User: The target is PTS mannose/fructose/sorbose transporter subunit IIB from Erysipelotrichaceae.

Target sequence: MQKVLISEIHQNREEETRMIRLLRIDERLIHGQVATTWTRQLGVNAIVVANDEAADNELVTMTLRMAAPPGIRVAVKNLRGAVNLLNDKRIADMKILIVADKPKDALELVRQVPGIPSVNIGNFGRVGDRHQRRSLTENFSASEEELEQLREMAELVRCEVQVLPTLPKRDLKQFL

Starting minibinder: PSRMKKFAARLWLKIQRGEIPPEDITEETVKERISNHFPGEFTEEELDRKAKKLYPATMEYIKWLKKN

Computed backbone of the complex, before any changes:
């Protein structure tokens, strides 16, 4: 009994001090009240956007910085740069939300960045070639290639479907 | 960053937030928005050049928002 209580207290303390609080997949990266709600719920002080196209476009980067809530630092990096930053010990005291816009990039982050506690699936796959995509929820659809990436990711880390923190969490494996 | 870049980023943020429908974005409406934000600062020729540059970039941004 007492060993279990001490273990639970120790585990809760590690969760509160963890640098990376979540990796979120969201096709819009940082947008609207969804970003504000998630940053508040997670208690983060920084967002790392891992996206090659966004990092290569000054206006997109500036727009993403403006989209973040006040007091939240934003780093927009290409995928390799995000991996390098997230492995840098000099930022270990930051509290970070990582955002990617597609399963391929999220899977690479999970493989290359230690300490990602879970992956959150937000809005993804609503636009484009619908005939090649399977609708998993009203906000989430995926191609066969993306489903394979999600299956692989779910074997590596806990994955949950949840657009807003106030909604029920649903295990991604239930949709795969 | 220049005042024009800040204007462009704010325009794109409004589009991302849904405050401006993408169908309302044309070269002429972009020109009008530039003129209204910088009253008296640019000639018609300067406004034309700025709109001709910003409009295609804005349409590429809209396309990027809808990818996936």
């Amino acid at each position: 009994m007492q060993k279990v209580l001490i273990s639970e207290i120790h585990q809760n303390r590690e969760e509160e001090t963890r640098m990376i609080r979540l990796l979120r997949i969201d096709e819009r990266l940082i947008h609207g009240q969804v970003a504000t709600t998630w940053t508040r719920q997670l208690g983060v002080n920084a967002i790392v956007v891992a996206n090659d196209e966004a990092a290569d476009n000054e206006l997109v980067t500036m727009t993403l910085r403006m989209a973040a809530p006040p007091g939240i630092r934003v780093a927009v990096k290409n995928l390799r740069g995000a991996v390098n930053l997230l492995n840098d010990k000099r930022i270990a005291d930051m509290k970070i939300l990582i955002v990617a816009d597609k399963p391929k990039d999220a899977l690479e982050l999970v493989r290359q960045v230690p300490g990602i506690p879970s992956v959150n699936i937000g809005n993804f796959g609503r636009v484009g070639d619908r005939h090649q995509r399977r609708s998993l929820t009203e906000n989430f659809s995926a191609s066969e290639e993306e489903l394979e990436q999600l299956r692989e990711m779910a074997e590596l880390v806990r994955c949950e479907v949840q657009v807003l923190p106030t909604l029920p969490k649903r295990d991604l494996k239930q949709f795969l | 960053p220049s005042r024009m870049k800040k204007f462009a980023a704010r325009l794109w943020l409004k589009i991302q937030r849904g405050e401006i429908p993408p169908e309302d974005i044309t070269e002429e409406t972009v020109k009008e928005r530039i003129s209204n934000h910088f009253p008296g600062e640019f000639t018609e020729e300067e406004l034309d050049r700025k709109a001709k540059k910003l409009y295609p970039a804005t349409m590429e941004y809209i396309k990027w928002l809808k990818k996936n």

All structures and binding changes here are computed predictions, not laboratory measurements.

What happens in the first trial, with binder mutations A8G and R17F?

Expert: Predicted affinity decreases sharply. A8 in helix 1 rests against target L59, while R17 only grazes target M66; the variant has no reliable pose. Glycine removes a methyl group and tends to destabilize helices, and phenylalanine adds a bulky ring, so either could be responsible.

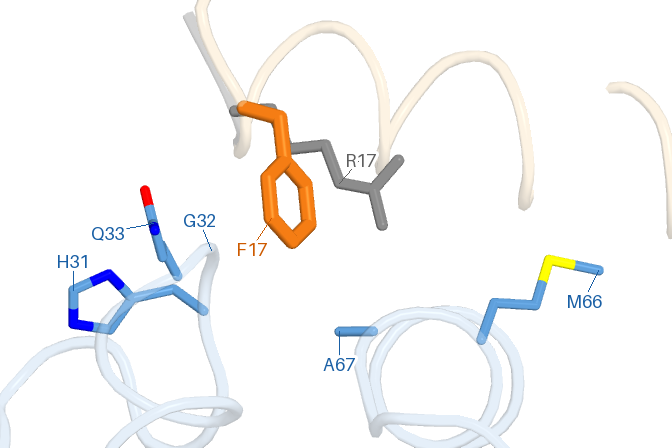
R17F laid onto the parent's pose near target H31, G32, M66 and A67, with the old side chain gray, the new one orange and target residues blue. Dashes in these pictures mark polar contacts in a single prediction; the text follows the consensus of the predictions, so the two can differ.

User: What about K6V with R17E?

Expert: Predicted affinity increases, and this becomes the parent sequence. Binder position 6 only brushes target M62 and M66, as lysine or valine, and E17 gives up arginine's marginal contact with M66. These contacts don't explain the gain, and neither mutation can be credited alone.

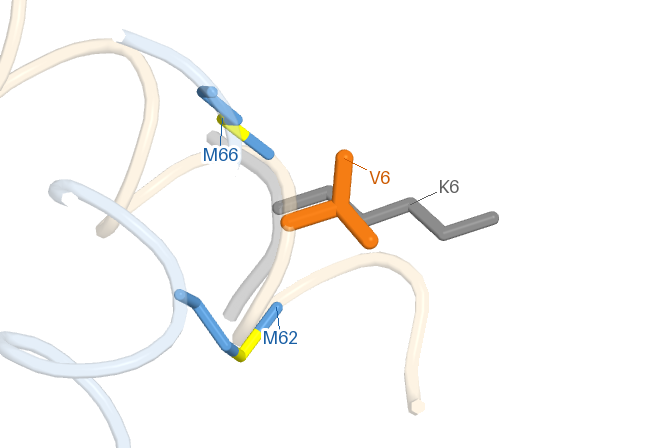
K6V beside target M62 and M66.

User: How does L13H fare?

Expert: It brings a large decrease in predicted affinity. L13 in helix 1 lies against target T63, M66 and A67, and with histidine the binder cannot be placed confidently. A polar ring probably suits this largely nonpolar patch poorly.

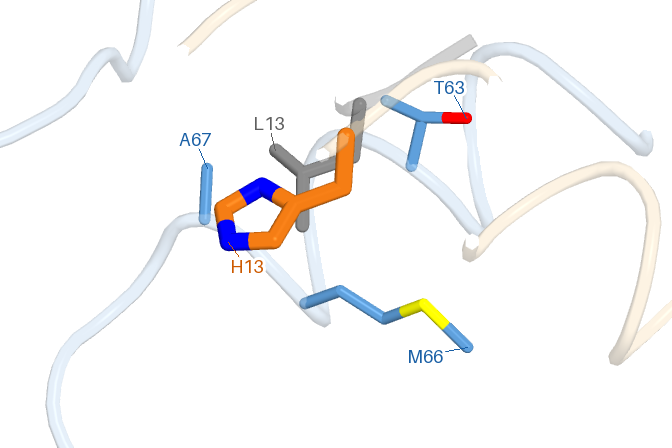
L13H with target T63, M66 and A67.

User: And Q16K together with W64F?

Expert: Predicted affinity is about unchanged, so the parent sequence stays. In helix 1, K16 keeps glutamine's contact with target H31 and hydrogen bond to the I30 backbone. It adds hydrogen bonding to target R28 but brings like charges close. In helix 3, F64 still meets target E53, A54 and V60, but loses tryptophan's L29 contact and hydrogen bond to E53. Binder E17 and N68 gain hydrogen bonds to target G32 and R133, respectively. Gains and losses may cancel.

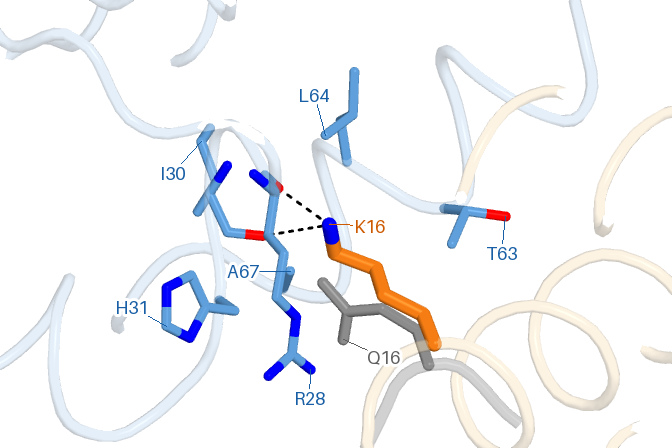
Q16K near target R28, I30 and H31.

User: What does A9I do?

Expert: Predicted affinity decreases steeply. A9 in helix 1 nestles against target M62 and M66, and its backbone hydrogen-bonds to target T63. Isoleucine leaves no dependable pose, suggesting that the helices sit too close for its branched side chain.

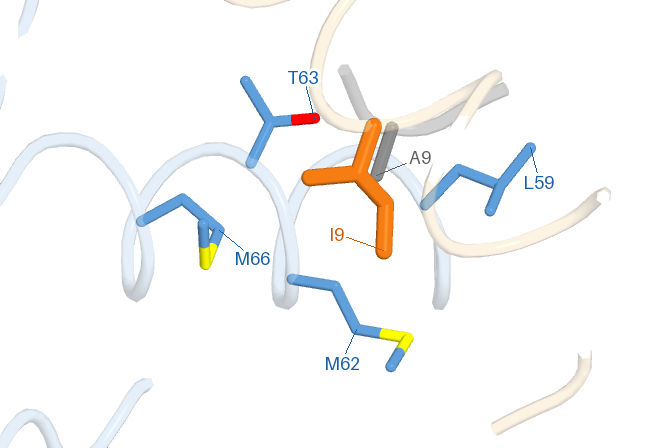
A9I among target L59, M62, T63 and M66.

User: What comes of K66R?

Expert: An increase in predicted affinity, so R66 joins the parent sequence. At the end of helix 3, lysine leans on target V127, whereas arginine hardly reaches it. The positive charge is kept, and the contacts leave the improvement unexplained.

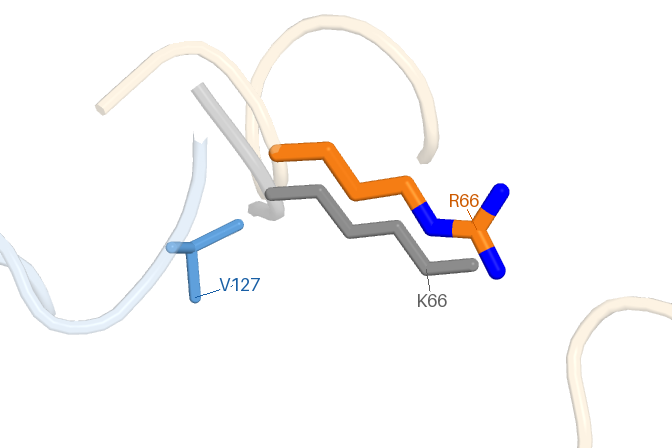
K66R beside target V127.

User: What if R66Q is paired with K67N?

Expert: Predicted affinity decreases greatly. Q66 trades a faint contact with target V127 for a backbone hydrogen bond with target G128. In the binder's tail, K67 forms a salt bridge with target D101, but the shorter, neutral N67 has no lasting partner. Losing that bridge is a plausible cause, though both mutations remove a positive charge and their effects aren't separated.

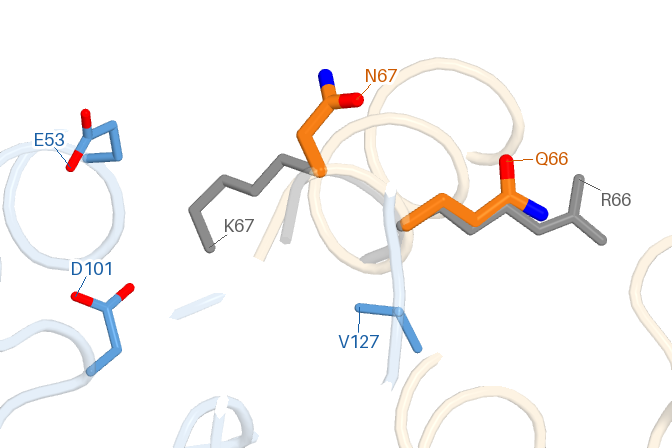
R66Q and K67N near target E53, D101 and V127.

User: How about A9Q?

Expert: The decrease in predicted affinity is large. Alanine's close fit against target M62, T63 and M66 gives way to an uncertain pose. Glutamine is polar and branches farther from the backbone than isoleucine, so size is the likely shared problem.

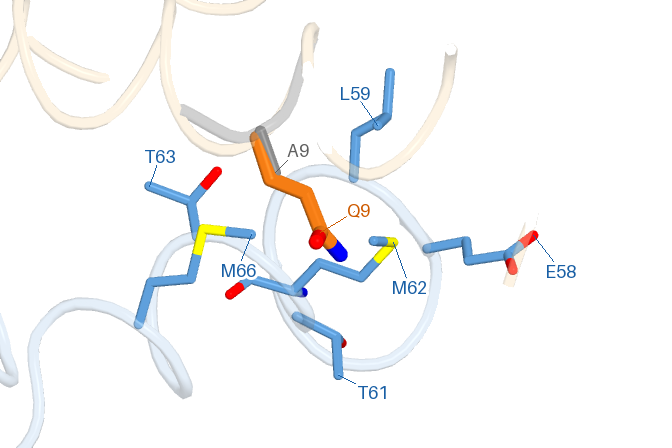
A9Q laid onto the parent's pose near target L59, M62, T63 and M66.

User: And K67R?

Expert: Predicted affinity increases, and the mutation is carried forward. R67 keeps the salt bridge with target D101, also packs against that residue, and hydrogen-bonds to the backbone of target E27. Binder N68 gains contact with target F124. Arginine's broad guanidinium group can engage several acceptors at once, which probably anchors the tail better.

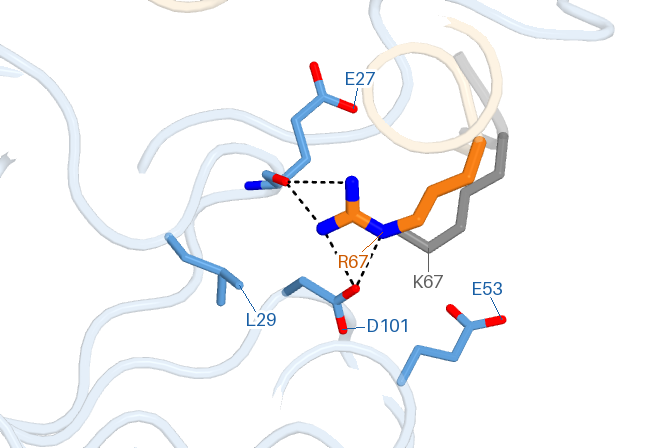
K67R with target E27 and D101.

User: What is the effect of N68Q?

Expert: It decreases predicted affinity. N68, the binder's last residue, touches target E27 and F124 and shares a backbone hydrogen bond with target V127. Q68 holds none of these steadily, and binder K5 loses contact with target L59. The amide is the same, so the extra length seems to spoil the fit.

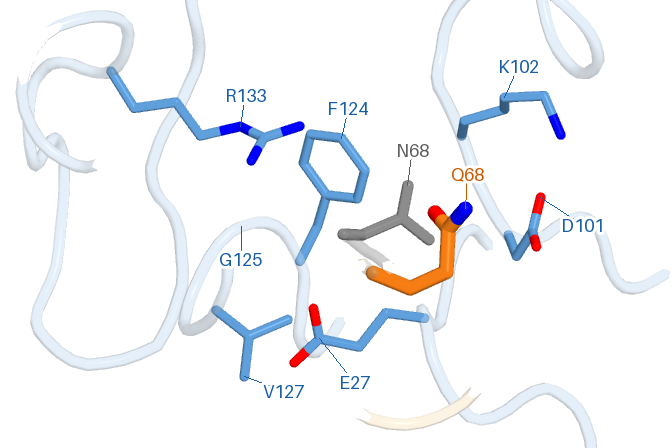
N68Q near target E27, F124 and V127.

User: What does A9V give?

Expert: Predicted affinity decreases heavily. V9 contacts target M62, T63 and M66, but alanine's backbone hydrogen bond to T63 is gone. Binder A8 also loses target L59, and binder N68 loses target E27. Even this modest enlargement appears to shift the binder, consistent with isoleucine and glutamine being too big.

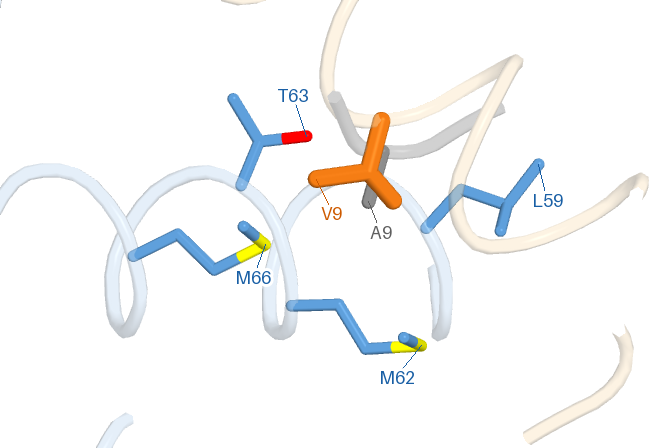
A9V against target M62, T63 and M66.

User: How does R67W turn out?

Expert: With a large decrease in predicted affinity. Tryptophan keeps none of arginine's interactions with target D101 and E27, and binder N68 loses target F124. This acidic patch seems to need positive charge, which aromatic bulk cannot replace.

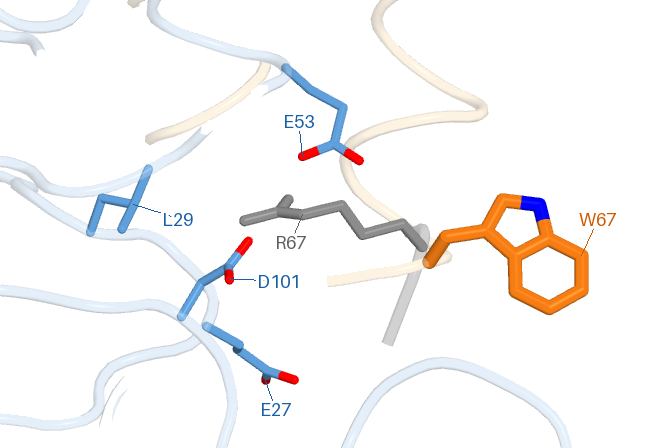
R67W near target E27 and D101.

User: What about Q16M?

Expert: Predicted affinity holds roughly steady, and the parent sequence keeps Q16. Glutamine's hydrogen bonds with target R28 and I30 are replaced by methionine's packing against target H31. Binder E17 gains contact with H31 and a hydrogen bond to the target G32 backbone. Those may compensate, so glutamine's bonds look replaceable.

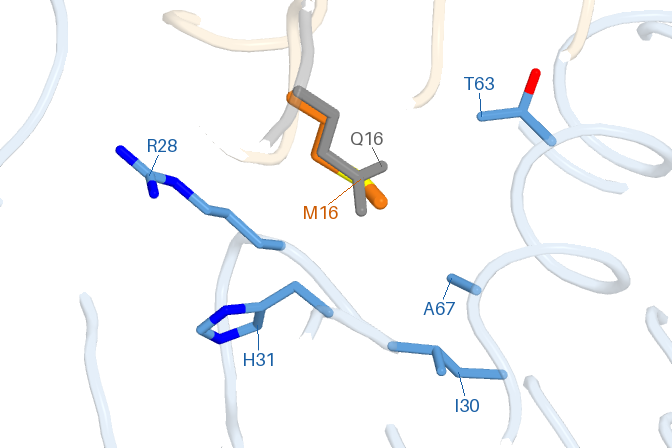
Q16M near target R28, I30 and H31.

User: And N68R?

Expert: Predicted affinity decreases. R68 keeps the contacts with target E27 and V127 and adds packing and a salt bridge with target D101, but loses target F124. Binder R67 loses its packing on D101 and hydrogen bond to E27, and binder K5 slips off target L59. The arginines may compete, although the losses shared with N68Q suggest that longer side chains simply fit poorly here.

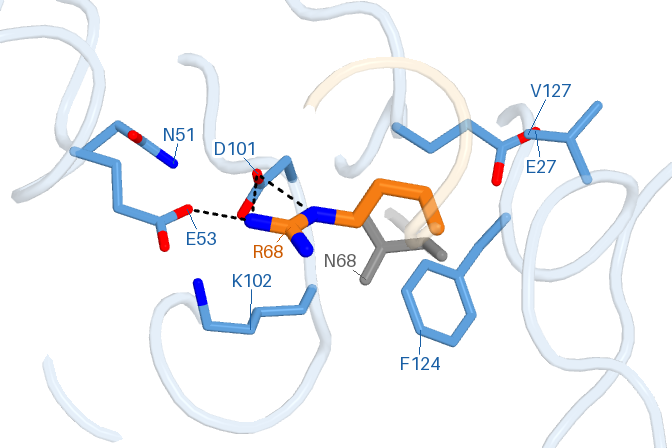
N68R with target E27, D101, F124 and V127.

User: What happens with L65A?

Expert: Predicted affinity decreases drastically. L65 in helix 3 only skims target V127, and A65 only skims target R28. However, binder R67 stops packing on target D101, and binder N68 loses target E27 and F124. Leucine may support the fold that positions the tail.

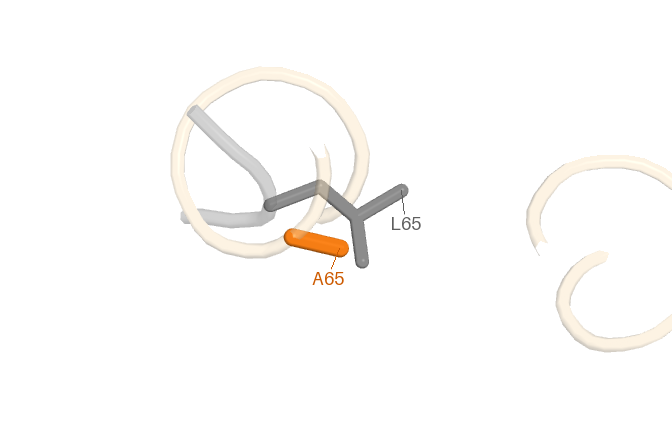
L65A, with no target residue close enough to be drawn.

User: What does A8Q do?

Expert: It leads to a decrease in predicted affinity. Glutamine still touches target L59, as alanine does, but binder K5 loses its contact with that leucine. The longer polar side chain may disturb the packing around it.

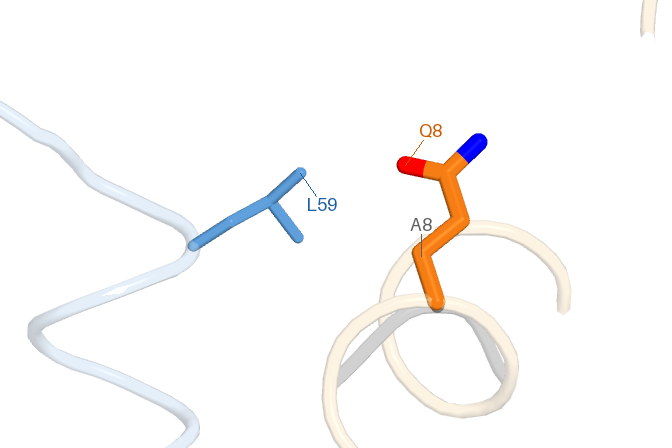
A8Q beside target L59.

User: Which design is best overall, and what does this target want?

Expert: The best carries K6V, R17E, K66R and K67R. Its predicted affinity is far higher than the starting design's, and its modelled interface is confident.

Final sequence: PSRMKVFAARLWLKIQEGEIPPEDITEETVKERISNHFPGEFTEEELDRKAKKLYPATMEYIKWLRRN

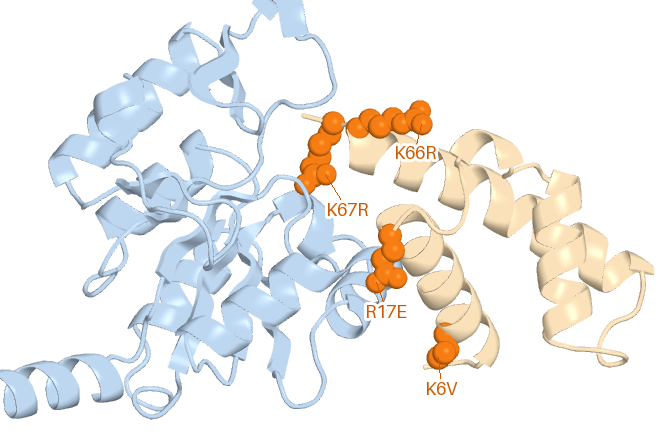
The final complex, with the target pale blue, the binder pale orange and side chains that differ from the start as orange spheres.

The predictions favor a snug, mostly nonpolar face on binder helix 1 against the target helix spanning L59 to A67. That means alanine at binder position 9, where every larger replacement tried is very costly, alanine over glutamine at 8, and leucine over histidine at 13. Binder W12 covers target L59, V60 and T63, binder Y61 adds to the V60 contact, and binder K5 pairs with target E58, though none is tested by mutation. Binder W64 spans target L29, E53, A54 and V60, and is changed only alongside position 16, which accepts glutamine or methionine.

At the binder's other end, the predictions favor arginine at 67 to engage target D101 and E27, compact asparagine at 68 beside target F124, and leucine at 65, probably as support. They also favor R66 and the V6/E17 pair, for reasons the contacts don't reveal. They argue against crowding position 9, removing the charge at 67, lengthening 68, or trimming 65 just because it makes little contact with the target.